Substitutions at a nanobody interface with bacterial cytidine deaminase

The target is a bacterial cytidine deaminase, an enzyme that converts cytidine to uridine. The binder is a nanobody of 122 residues, and residues in both chains are numbered sequentially from the first one shown.

Target, cytidine deaminase: MHNAAVVGPERAMRAAREAAGRAYAPYSGFRVGAALVTGDGALYSGCNVENASYGLSVCAERNAVGAMVLGGGDRRIEFVAVHSPRAAPCLPCGACRQVLREFGCRAVIVEEGGALRAYPFEEILPNAFGPEDL
Binder, starting nanobody: QVQLVESGGGLVQAGGSLRLSCAASGLRMRFWATGWFRQAPGKEREFVAAIESDGSTYYADSVKGRFTISRDNSKNTQYLQMNSLKPEDTAVYYCAAGPNLVTGRSGEIDYWGQGTQVTVSS

Computed backbone of the complex, before any changes:
Amino acid sequence: MHNAAVVGPERAMRAAREAAGRAYAPYSGFRVGAALVTGDGALYSGCNVENASYGLSVCAERNAVGAMVLGGGDRRIEFVAVHSPRAAPCLPCGACRQVLREFGCRAVIVEEGGALRAYPFEEILPNAFGPEDL
Amino acid sequence: QVQLVESGGGLVQAGGSLRLSCAASGLRMRFWATGWFRQAPGKEREFVAAIESDGSTYYADSVKGRFTISRDNSKNTQYLQMNSLKPEDTAVYYCAAGPNLVTGRSGEIDYWGQGTQVTVSS
């Protein structure tokens, strides 16, 4: 059985770039797209949606998680690709890291030095509080 | 934590064959690019072969037609079949994994094994 059916890092990053182009960021101009791949190989995208009350803004990664959960399939995150045309690397914010941790995210993929770079999730959010601490 | 463990290296006569293996733990190869690099004494580490996440394979010109990369995702293991070996293939061979091996520089590869020595005598 060949494995060509799963979505890999390059395709996920292309999806993240496309999602960033759809972002609603009129206040900051800082567009972000995210694409996560689940343990069964499915892809879900999200982009940031700003609000004039900045506390109500939703990051790309959280919107991608929402799409994943709504999709009703596997909820384990193998990796998430994150893109911004205005920042390389573009790493998830602290709140988004905690949300990704909830679903067992194994790695974050960013653009760095003209290439894709994978960060194991423990490098992103070491010693995190999780469901196992309850 | 990710570990890549190479095996199958050794001493072989020119014209002979070897099969290298690399078993992974902490990383599911099917989602990543995986491959092989080599480093001969006094030289820079160089690309040998890769399987990208979509299954596409790539080879350095110096090994094309002689080496075959393969991957068994059920065993989380990749292989390098090396045929028609030449003394210039003598090197330490490293297993590598990352989001992309073909366009990445060796210093930007995210995961490396410890290497296995291949020595080809004339």
């Amino acid at each position: 059985m060949h494995n060509a059916a799963v979505v890999g890092p390059e395709r996920a990053m292309r999806a993240a770039r496309e999602a960033a182009g759809r972002a609603y960021a009129p206040y900051s101009g800082f567009r972000v797209g995210a694409a996560l791949v689940t343990g069964d190989g499915a892809l879900y995208s999200g982009c940031n949606v700003e609000n004039a009350s900045y506390g109500l803004s939703v990051c790309a990664e959280r919107n991608a998680v929402g799409a994943m959960v709504l999709g009703g399939g596997d909820r384990r995150i193998e990796f998430v690709a994150v893109h911004s045309p205005r920042a390389a690397p573009c790493l998830p914010c602290g709140a988004c890291r905690q949300v990704l941790r909830e679903f067992g995210c194994r790695a974050v993929i960013v653009e760095e030095g003209g290439a894709l770079r994978a960060y194991p999730f423990e490098e992103i959010l070491p010693n995190a509080f999780g469901p196992e601490d309850l | 934590q990710v570990q890549l463990v190479e095996s199958g290296g050794g001493l072989v006569q020119a014209g002979g064959s070897l099969r290298l293996s690399c078993a992974a733990s902490g990383l599911r190869m099917r989602f990543w690019a995986t491959g092989w690099f080599r480093q001969a004494p006094g030289k820079e580490r160089e690309f040998v072969a890769a399987i990208e996440s979509d299954g596409s394979t790539y080879y350095a010109d110096s090994v094309k037609g002689r080496f075959t990369i393969s991957r068994d995702n059920s065993k989380n293991t990749q292989y390098l079949q090396m045929n028609s070996l030449k003394p210039e293939d003598t090197a330490v061979y490293y297993c590598a994994a990352g989001p992309n091996l073909v366009t990445g520089r060796s210093g930007e590869i995210d995961y490396w094994g410890q290497g296995t020595q291949v020595t080809v005598s004339s």

Everything reported here, structures and outcomes alike, comes from computation and not from laboratory measurement.

The site on the target mixes greasy and charged surface. V6, P9, V37, F79, A107, A118 and P120 offer nonpolar contact, while E10, D40 and E78 carry negative charge and R76, R106 and R117 carry positive charge. In the starting model, the nanobody reaches this surface mainly through CDR1 and CDR3. In CDR1, R28 forms a salt bridge with target E78 but also sits near the like-charged R76. F31 lies against V6, V37, G39, G41, E78 and F79, and W32 against P9, A107, I109 and A118. In CDR3, P99 contacts P9, L116, R117 and A118, N100 hydrogen-bonds to E10, D110 pairs with R117 and hydrogen-bonds to the backbone of A118, and Y111 rests on P120.

1. The first variant carries one substitution, Y111N, near the end of CDR3. In the starting design, Y111 lays its aromatic ring against target P120. The variant is predicted to bind more tightly, so it becomes the current lead. N111 has no steady contact of its own, and neighboring D110 loses its contacts with A118 while keeping its salt bridge with R117. Fewer contacts alongside a better prediction is a result the contacts do not explain.

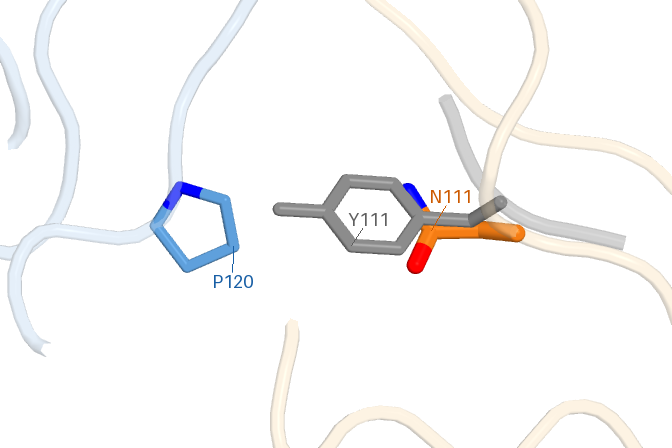
Close-up of Y111N, with the old side chain in gray, the new one in orange and target residue P120 in blue. Only one of the repeated predictions is pictured each time, with dashes for its possible hydrogen bonds; only those that persist from model to model count as bonds in the text.

2. The next variant returns an aromatic ring to the same position with N111F. The asparagine it replaces touches nothing steadily. Predicted binding is unchanged, and the current lead stays as it was. F111 does contact A118 and P120, and D110 recovers its hydrogen bond to the backbone of A118. Since these gains bring no predicted benefit, nonpolar contact here probably adds little by itself in this version of the binder.

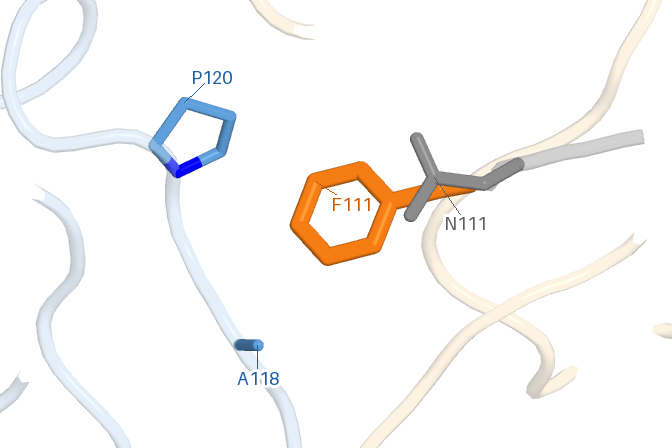
Close-up of N111F, with target residues A118 and P120 drawn.

3. Three substitutions arrive together: R28L in CDR1, S53K in CDR2 and N100Q in CDR3. In the current lead, R28 forms a salt bridge with target E78, S53 lightly touches A5, V6, G8 and P9, and N100 hydrogen-bonds to E10. Predicted binding is much weaker, and the variant is set aside. The model no longer settles on a clear docking arrangement, so there are no new contacts to read. Leucine cannot pair with the charge on E78, which may contribute, but the three changes are not separated.

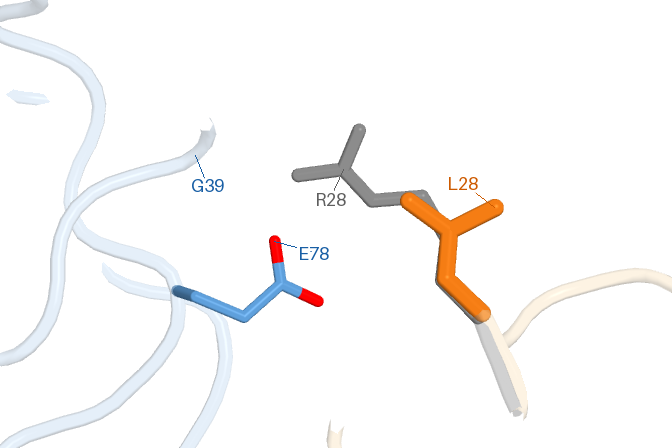
Close-up of R28L, with the variant laid onto the earlier design's pose and target residues G39 and E78 drawn.

4. This variant combines F31L in CDR1 with S53L in CDR2. F31 lies against V6, V37, G39, E78 and F79 of the target, while S53 makes only slight contact around V6, G8 and P9. The pair is predicted to diminish binding severely, and the current lead is kept. Again the model gives no dependable placement. Leucine is nonpolar, like the phenylalanine it replaces and like much of the nearby target surface, so the lost contacts alone do not say which substitution is responsible.

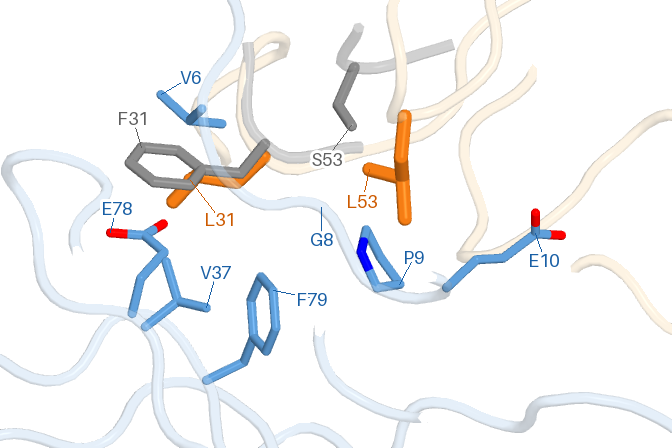
Close-up of F31L and S53L, with the variant laid onto the earlier design's pose and target residues V6, G8, P9, E10, V37, E78 and F79 drawn.

5. Four substitutions are made at once: R28T + F31L in CDR1 and D110T + N111F in CDR3. Before the change, R28 and D110 each hold a salt bridge, with target E78 and R117 respectively, F31 covers the V37 and F79 region, and N111 is idle. The variant is predicted to bind more tightly and becomes the current lead. T28 now hydrogen-bonds to R76 and E78 through its side chain, and to E78 through its backbone as well. L31 contacts V37, G39, G41 and E78, T110 contacts A118 and P120, and F111 contacts P120. Elsewhere, R30 gains a hydrogen bond to the backbone of D40, and W32 gains one to E78. One plausible factor is that uncharged threonine removes the like charge near R76 while still engaging E78, though the four effects cannot be divided.

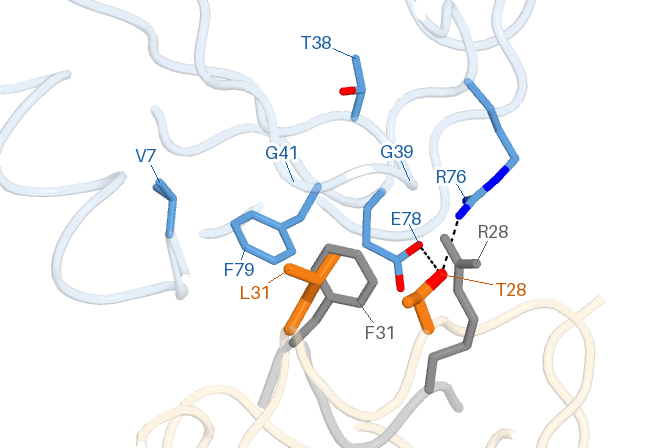
Close-up of F31L and R28T, with target residues V7, T38, G39, G41, R76, E78 and F79 drawn.

6. Here L31F restores the larger side chain in CDR1, alongside D54E in CDR2. L31 contacts V37, G39, G41 and E78, and D54 just reaches N3. Predicted binding is reduced, so neither substitution is carried forward. F31 meets the same four target residues as L31 did, but R30 loses its hydrogen bond to the backbone of D40 and W32 loses its packing against E78. The bulkier ring may disturb these neighbors, although D54E is also present.

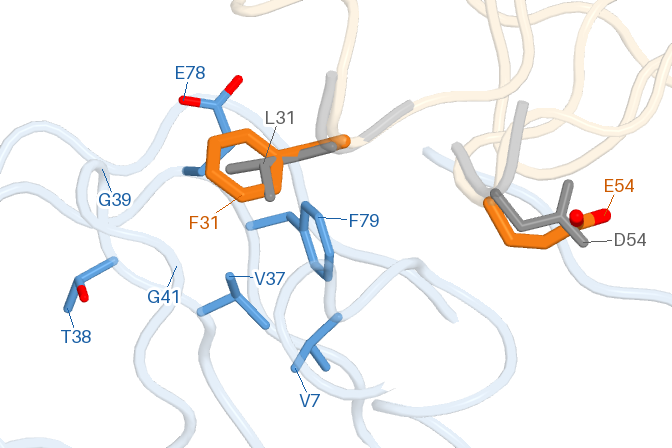
Close-up of L31F and D54E, with target residues V7, V37, T38, G39, G41, E78 and F79 drawn.

7. This variant joins S53T + D54Y in CDR2 to F111N in CDR3. S53 and D54 sit at the edge of the site, lightly touching V6, G8 and N3, while F111 rests on P120. Predicted binding is far weaker, and the current lead stands. No reliable pose emerges. Tyrosine is much larger than aspartate and lacks its negative charge, so D54Y is a reasonable suspect, but the combination does not isolate it.

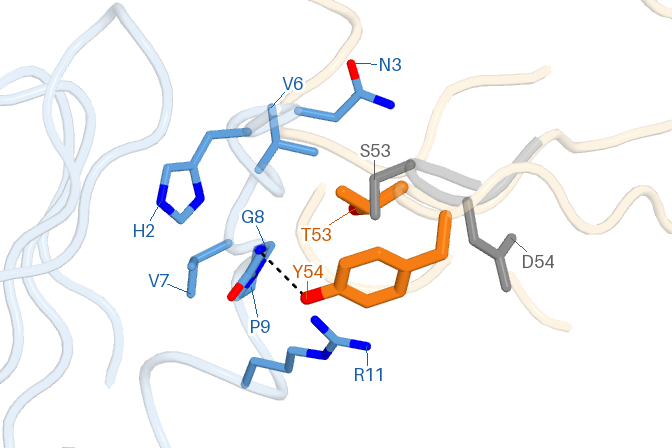
Close-up of D54Y and S53T, with target residues H2, N3, V6, V7, G8, P9 and R11 drawn.

8. Three CDR3 substitutions follow: P99A, V102S and G107N. P99 contacts P9, L116, R117 and A118 of the target, while V102 and G107 have no steady contact. The trio is predicted to boost binding, and all three join the current lead. A99 keeps only the contact with P9, S102 still touches nothing, and N107 comes lightly against R117. The contacts do not account for the gain, and it cannot be assigned to any one of the three.

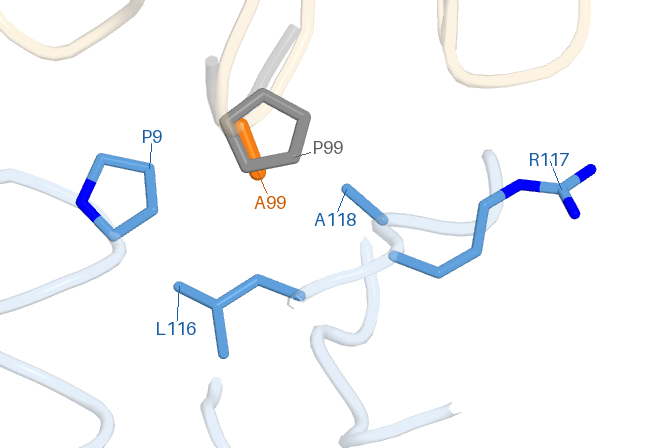
Close-up of P99A, with target residues P9, L116, R117 and A118 drawn.

9. Two neighboring CDR1 residues change here, L27N and T28R. L27 brushes against E78, and T28 hydrogen-bonds to R76 and E78 with its side chain and to E78 with its backbone. Predicted binding drops sharply, and the current lead is retained. N27 lightly touches E78 and R106. R28 contacts G39 and E78 and keeps the backbone hydrogen bond, but its side chain makes neither of the hydrogen bonds that T28 made. Bringing a positive charge back near R76 may be unfavorable, with L27N a possible contributor.

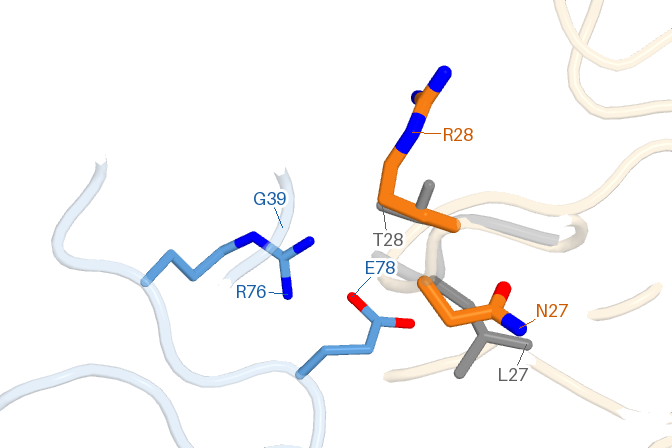
Close-up of T28R and L27N, with target residues G39, R76 and E78 drawn.

10. Four positions change together: G26R + L31P in CDR1, S53K in CDR2 and F111E in CDR3. G26 makes a backbone hydrogen bond to target R106, L31 covers V37, G39, G41 and E78, S53 touches V6 and G8 lightly, and F111 rests on P120. The variant is predicted to bind far more weakly and is not adopted. The model offers no trustworthy interface. G26R would place a positive charge close to R106, a likely source of repulsion, but any of the four could matter.

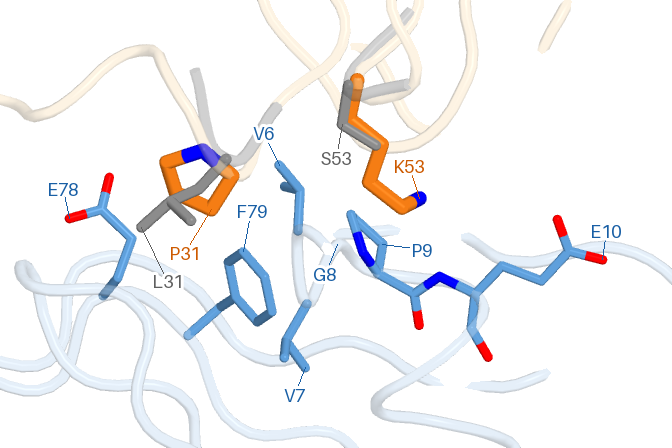
Close-up of L31P and S53K, with the variant laid onto the earlier design's pose and target residues V6, V7, G8, P9, E10, E78 and F79 drawn.

11. This variant makes two small changes within CDR3, G98A and I109V. Neither G98 nor I109 has a steady contact with the target. Predicted binding is improved, and both substitutions enter the current lead. A98 and V109 are equally free of target contact, so direct contacts do not explain the result. Any benefit would have to be indirect, and the two are not tested apart.

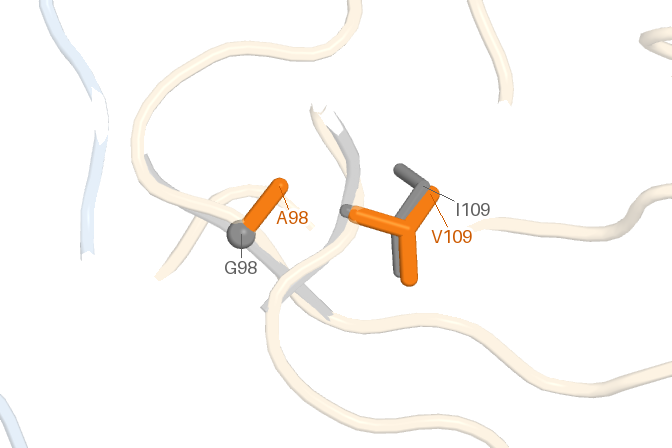
Close-up of G98A and I109V, with no target residue close enough to be drawn.

12. Next come L27M and W32H, both in CDR1. L27 only grazes E78, whereas W32 hydrogen-bonds to E78 and lies against E78, F79, A107 and A118. Predicted binding is greatly reduced, leaving the current lead in place. The docking is no longer clear. Histidine is smaller and more polar than tryptophan, so it probably covers this partly greasy patch less well, though L27M changes at the same time.

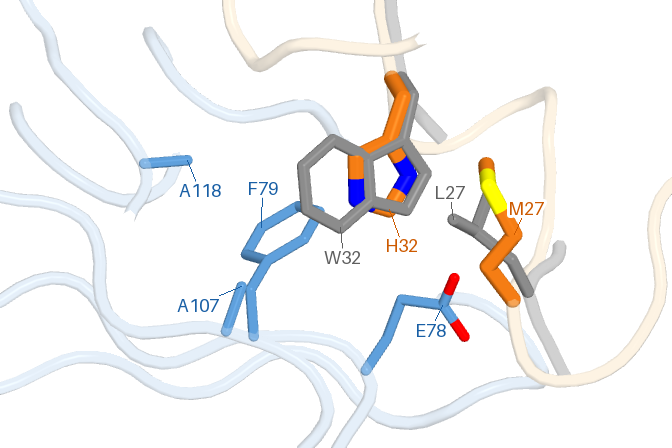
Close-up of W32H and L27M, with the variant laid onto the earlier design's pose and target residues E78, F79, A107 and A118 drawn.

13. Four substitutions are spread over the three loops: L27V in CDR1, S53T in CDR2, and N107R + T110A in CDR3. L27 and S53 make slight contacts, N107 uses its backbone to hydrogen-bond to R117, and the side chain of T110 hydrogen-bonds to the backbone of A118. Predicted binding is about the same, so the current lead does not change. R107 keeps the backbone hydrogen bond. A110 cannot make the side-chain one, but it still contacts A118 and P120, and F111 adds contacts with R106 and A107. These gains may offset the loss.

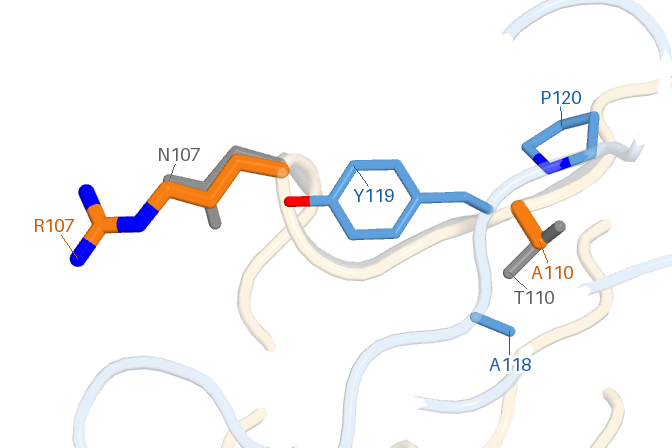
Close-up of T110A and N107R, with target residues A118, Y119 and P120 drawn.

14. M29F in CDR1 is paired with S106A in CDR3. Neither original residue steadily touches the target. There is no clear change in predicted binding, and the current lead remains. F29 and A106 also stay clear of the target, which fits the flat result, while L27 picks up a contact with R106.

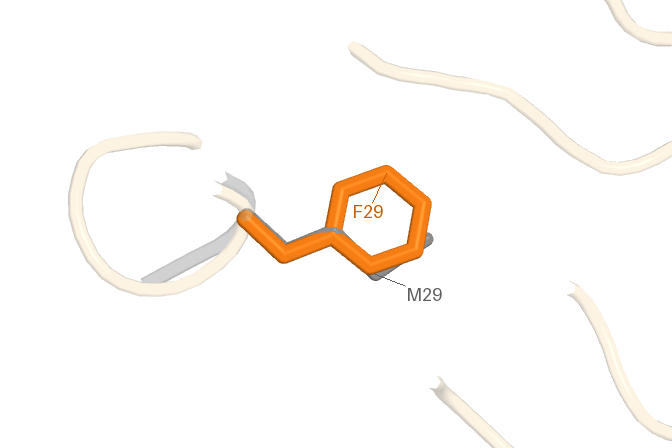
Close-up of M29F, with no target residue close enough to be drawn.

15. This variant combines T28S + L31G in CDR1, D54Y in CDR2 and N100D in CDR3. T28 hydrogen-bonds to R76, E78 and the backbone of G39, L31 covers V37, G39, G41, E78 and F79, and D54 and N100 lie near N3 and E10. Predicted binding is much weaker, and the current lead holds. No convincing pose is left to examine. L31G removes the whole nonpolar side chain from the V37 and F79 region, a probable cost, but the other three changes may share in it.

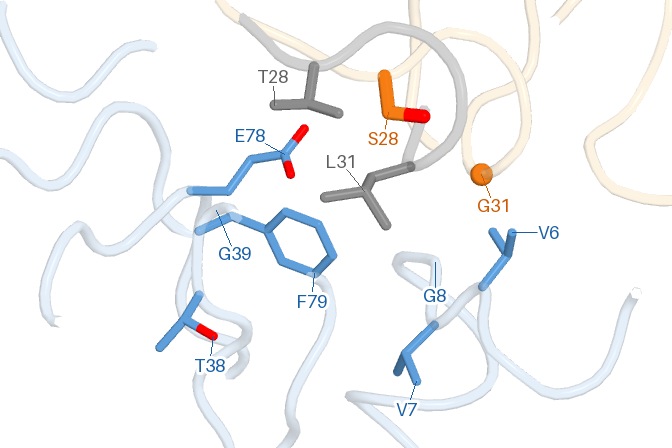
Close-up of L31G and T28S, with target residues V6, V7, G8, T38, G39, E78 and F79 drawn.

16. Here D54E + Y58N in CDR2 accompany E108G in CDR3. D54 barely reaches N3, Y58 is not in steady contact, and E108 lies against R117. The variant is predicted to bind about as well as the current lead, which is kept. E54 and N58 have no steady contact, and G108 retains only a slight one with R117. Glycine has no charge to offer R117, so that contact probably contributes little.

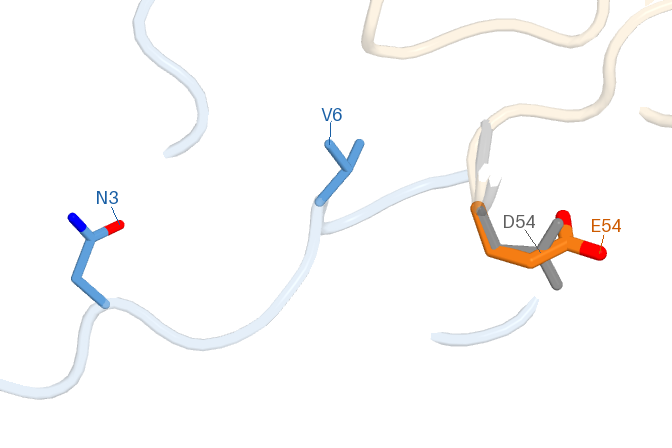
Close-up of D54E, with target residues N3 and V6 drawn.

17. E108G appears again, now with T103S, also in CDR3. E108 contacts R117, while T103 does not steadily touch the target. Predicted binding is essentially level, and the current lead is unchanged. G108 again makes only light contact with R117, and S103 makes none, consistent with a small role for both side chains.

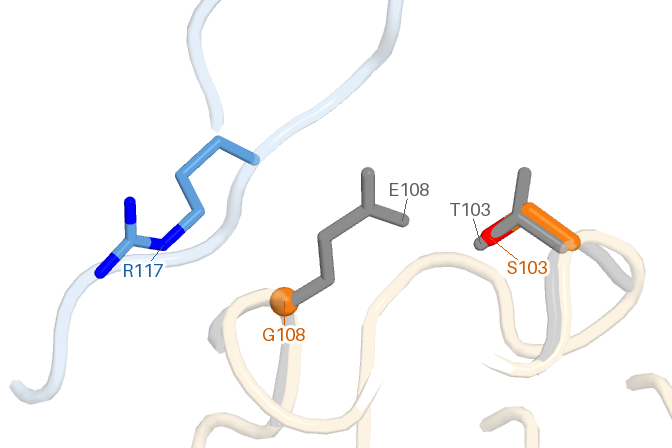
Close-up of E108G and T103S, with target residue R117 drawn.

18. The last variant tests T103S alone. T103 has no steady target contact, and neither does S103. Predicted binding does not noticeably move, and the current lead stays. Serine and threonine are both small and carry the same hydroxyl group, so a neutral result is unsurprising at a position away from the target.

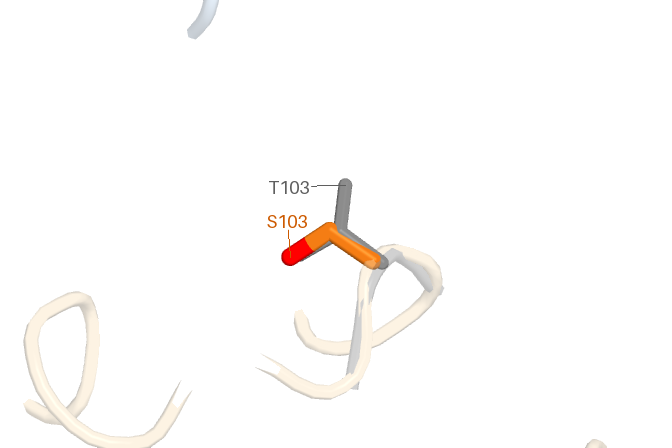
Close-up of T103S, with no target residue close enough to be drawn.

The overall best is therefore the lead set by G98A + I109V. Relative to the start it carries R28T, F31L, G98A, P99A, V102S, G107N, I109V, D110T and Y111F, and its predicted binding is far stronger.

Final design: QVQLVESGGGLVQAGGSLRLSCAASGLTMRLWATGWFRQAPGKEREFVAAIESDGSTYYADSVKGRFTISRDNSKNTQYLQMNSLKPEDTAVYYCAAAANLSTGRSNEVTFWGQGTQVTVSS

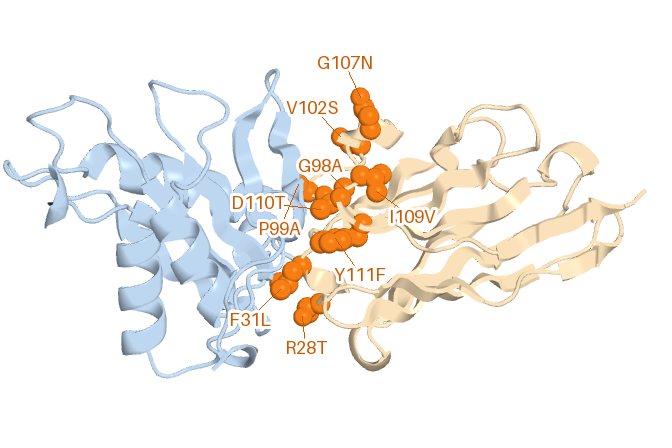
The whole final complex, with the target in pale blue, the binder in pale orange and the side chains that differ from the start as orange spheres.

What does this target want from a binder? The predictions favor a CDR1 that meets E78 and the greasy surface around it. Position 28 appears to suit a small, polar threonine that hydrogen-bonds to R76 and E78. Arginine works in the starting design through its salt bridge, but its return alongside L27N is predicted to be costly. Position 31 favors leucine, a mid-sized nonpolar side chain. Phenylalanine, proline and glycine all do worse there in the later leads, though always in company. Position 32 favors tryptophan, and G26, whose backbone reaches R106, is best left without added positive charge.

In CDR3, position 110 accepts threonine or, within a neutral combination, alanine. Position 111 is less clear: asparagine beats tyrosine and equals phenylalanine when tested alone, yet both asparagine and glutamate appear in later combinations that fare badly. Alanine at 99 belongs to a favorable set. N100, near the negative E10, is prudent to keep, since glutamine and aspartate each appear only in poor combinations. Position 107 contacts R117 through its backbone and tolerates arginine in a neutral set, while E108 seems dispensable.

At the CDR2 edge, the predictions advise caution with lysine or leucine at 53 and tyrosine at 54, although none is tested alone. More contacts do not reliably mean stronger predicted binding here: some gains come with fewer contacts, or from residues that never touch the target.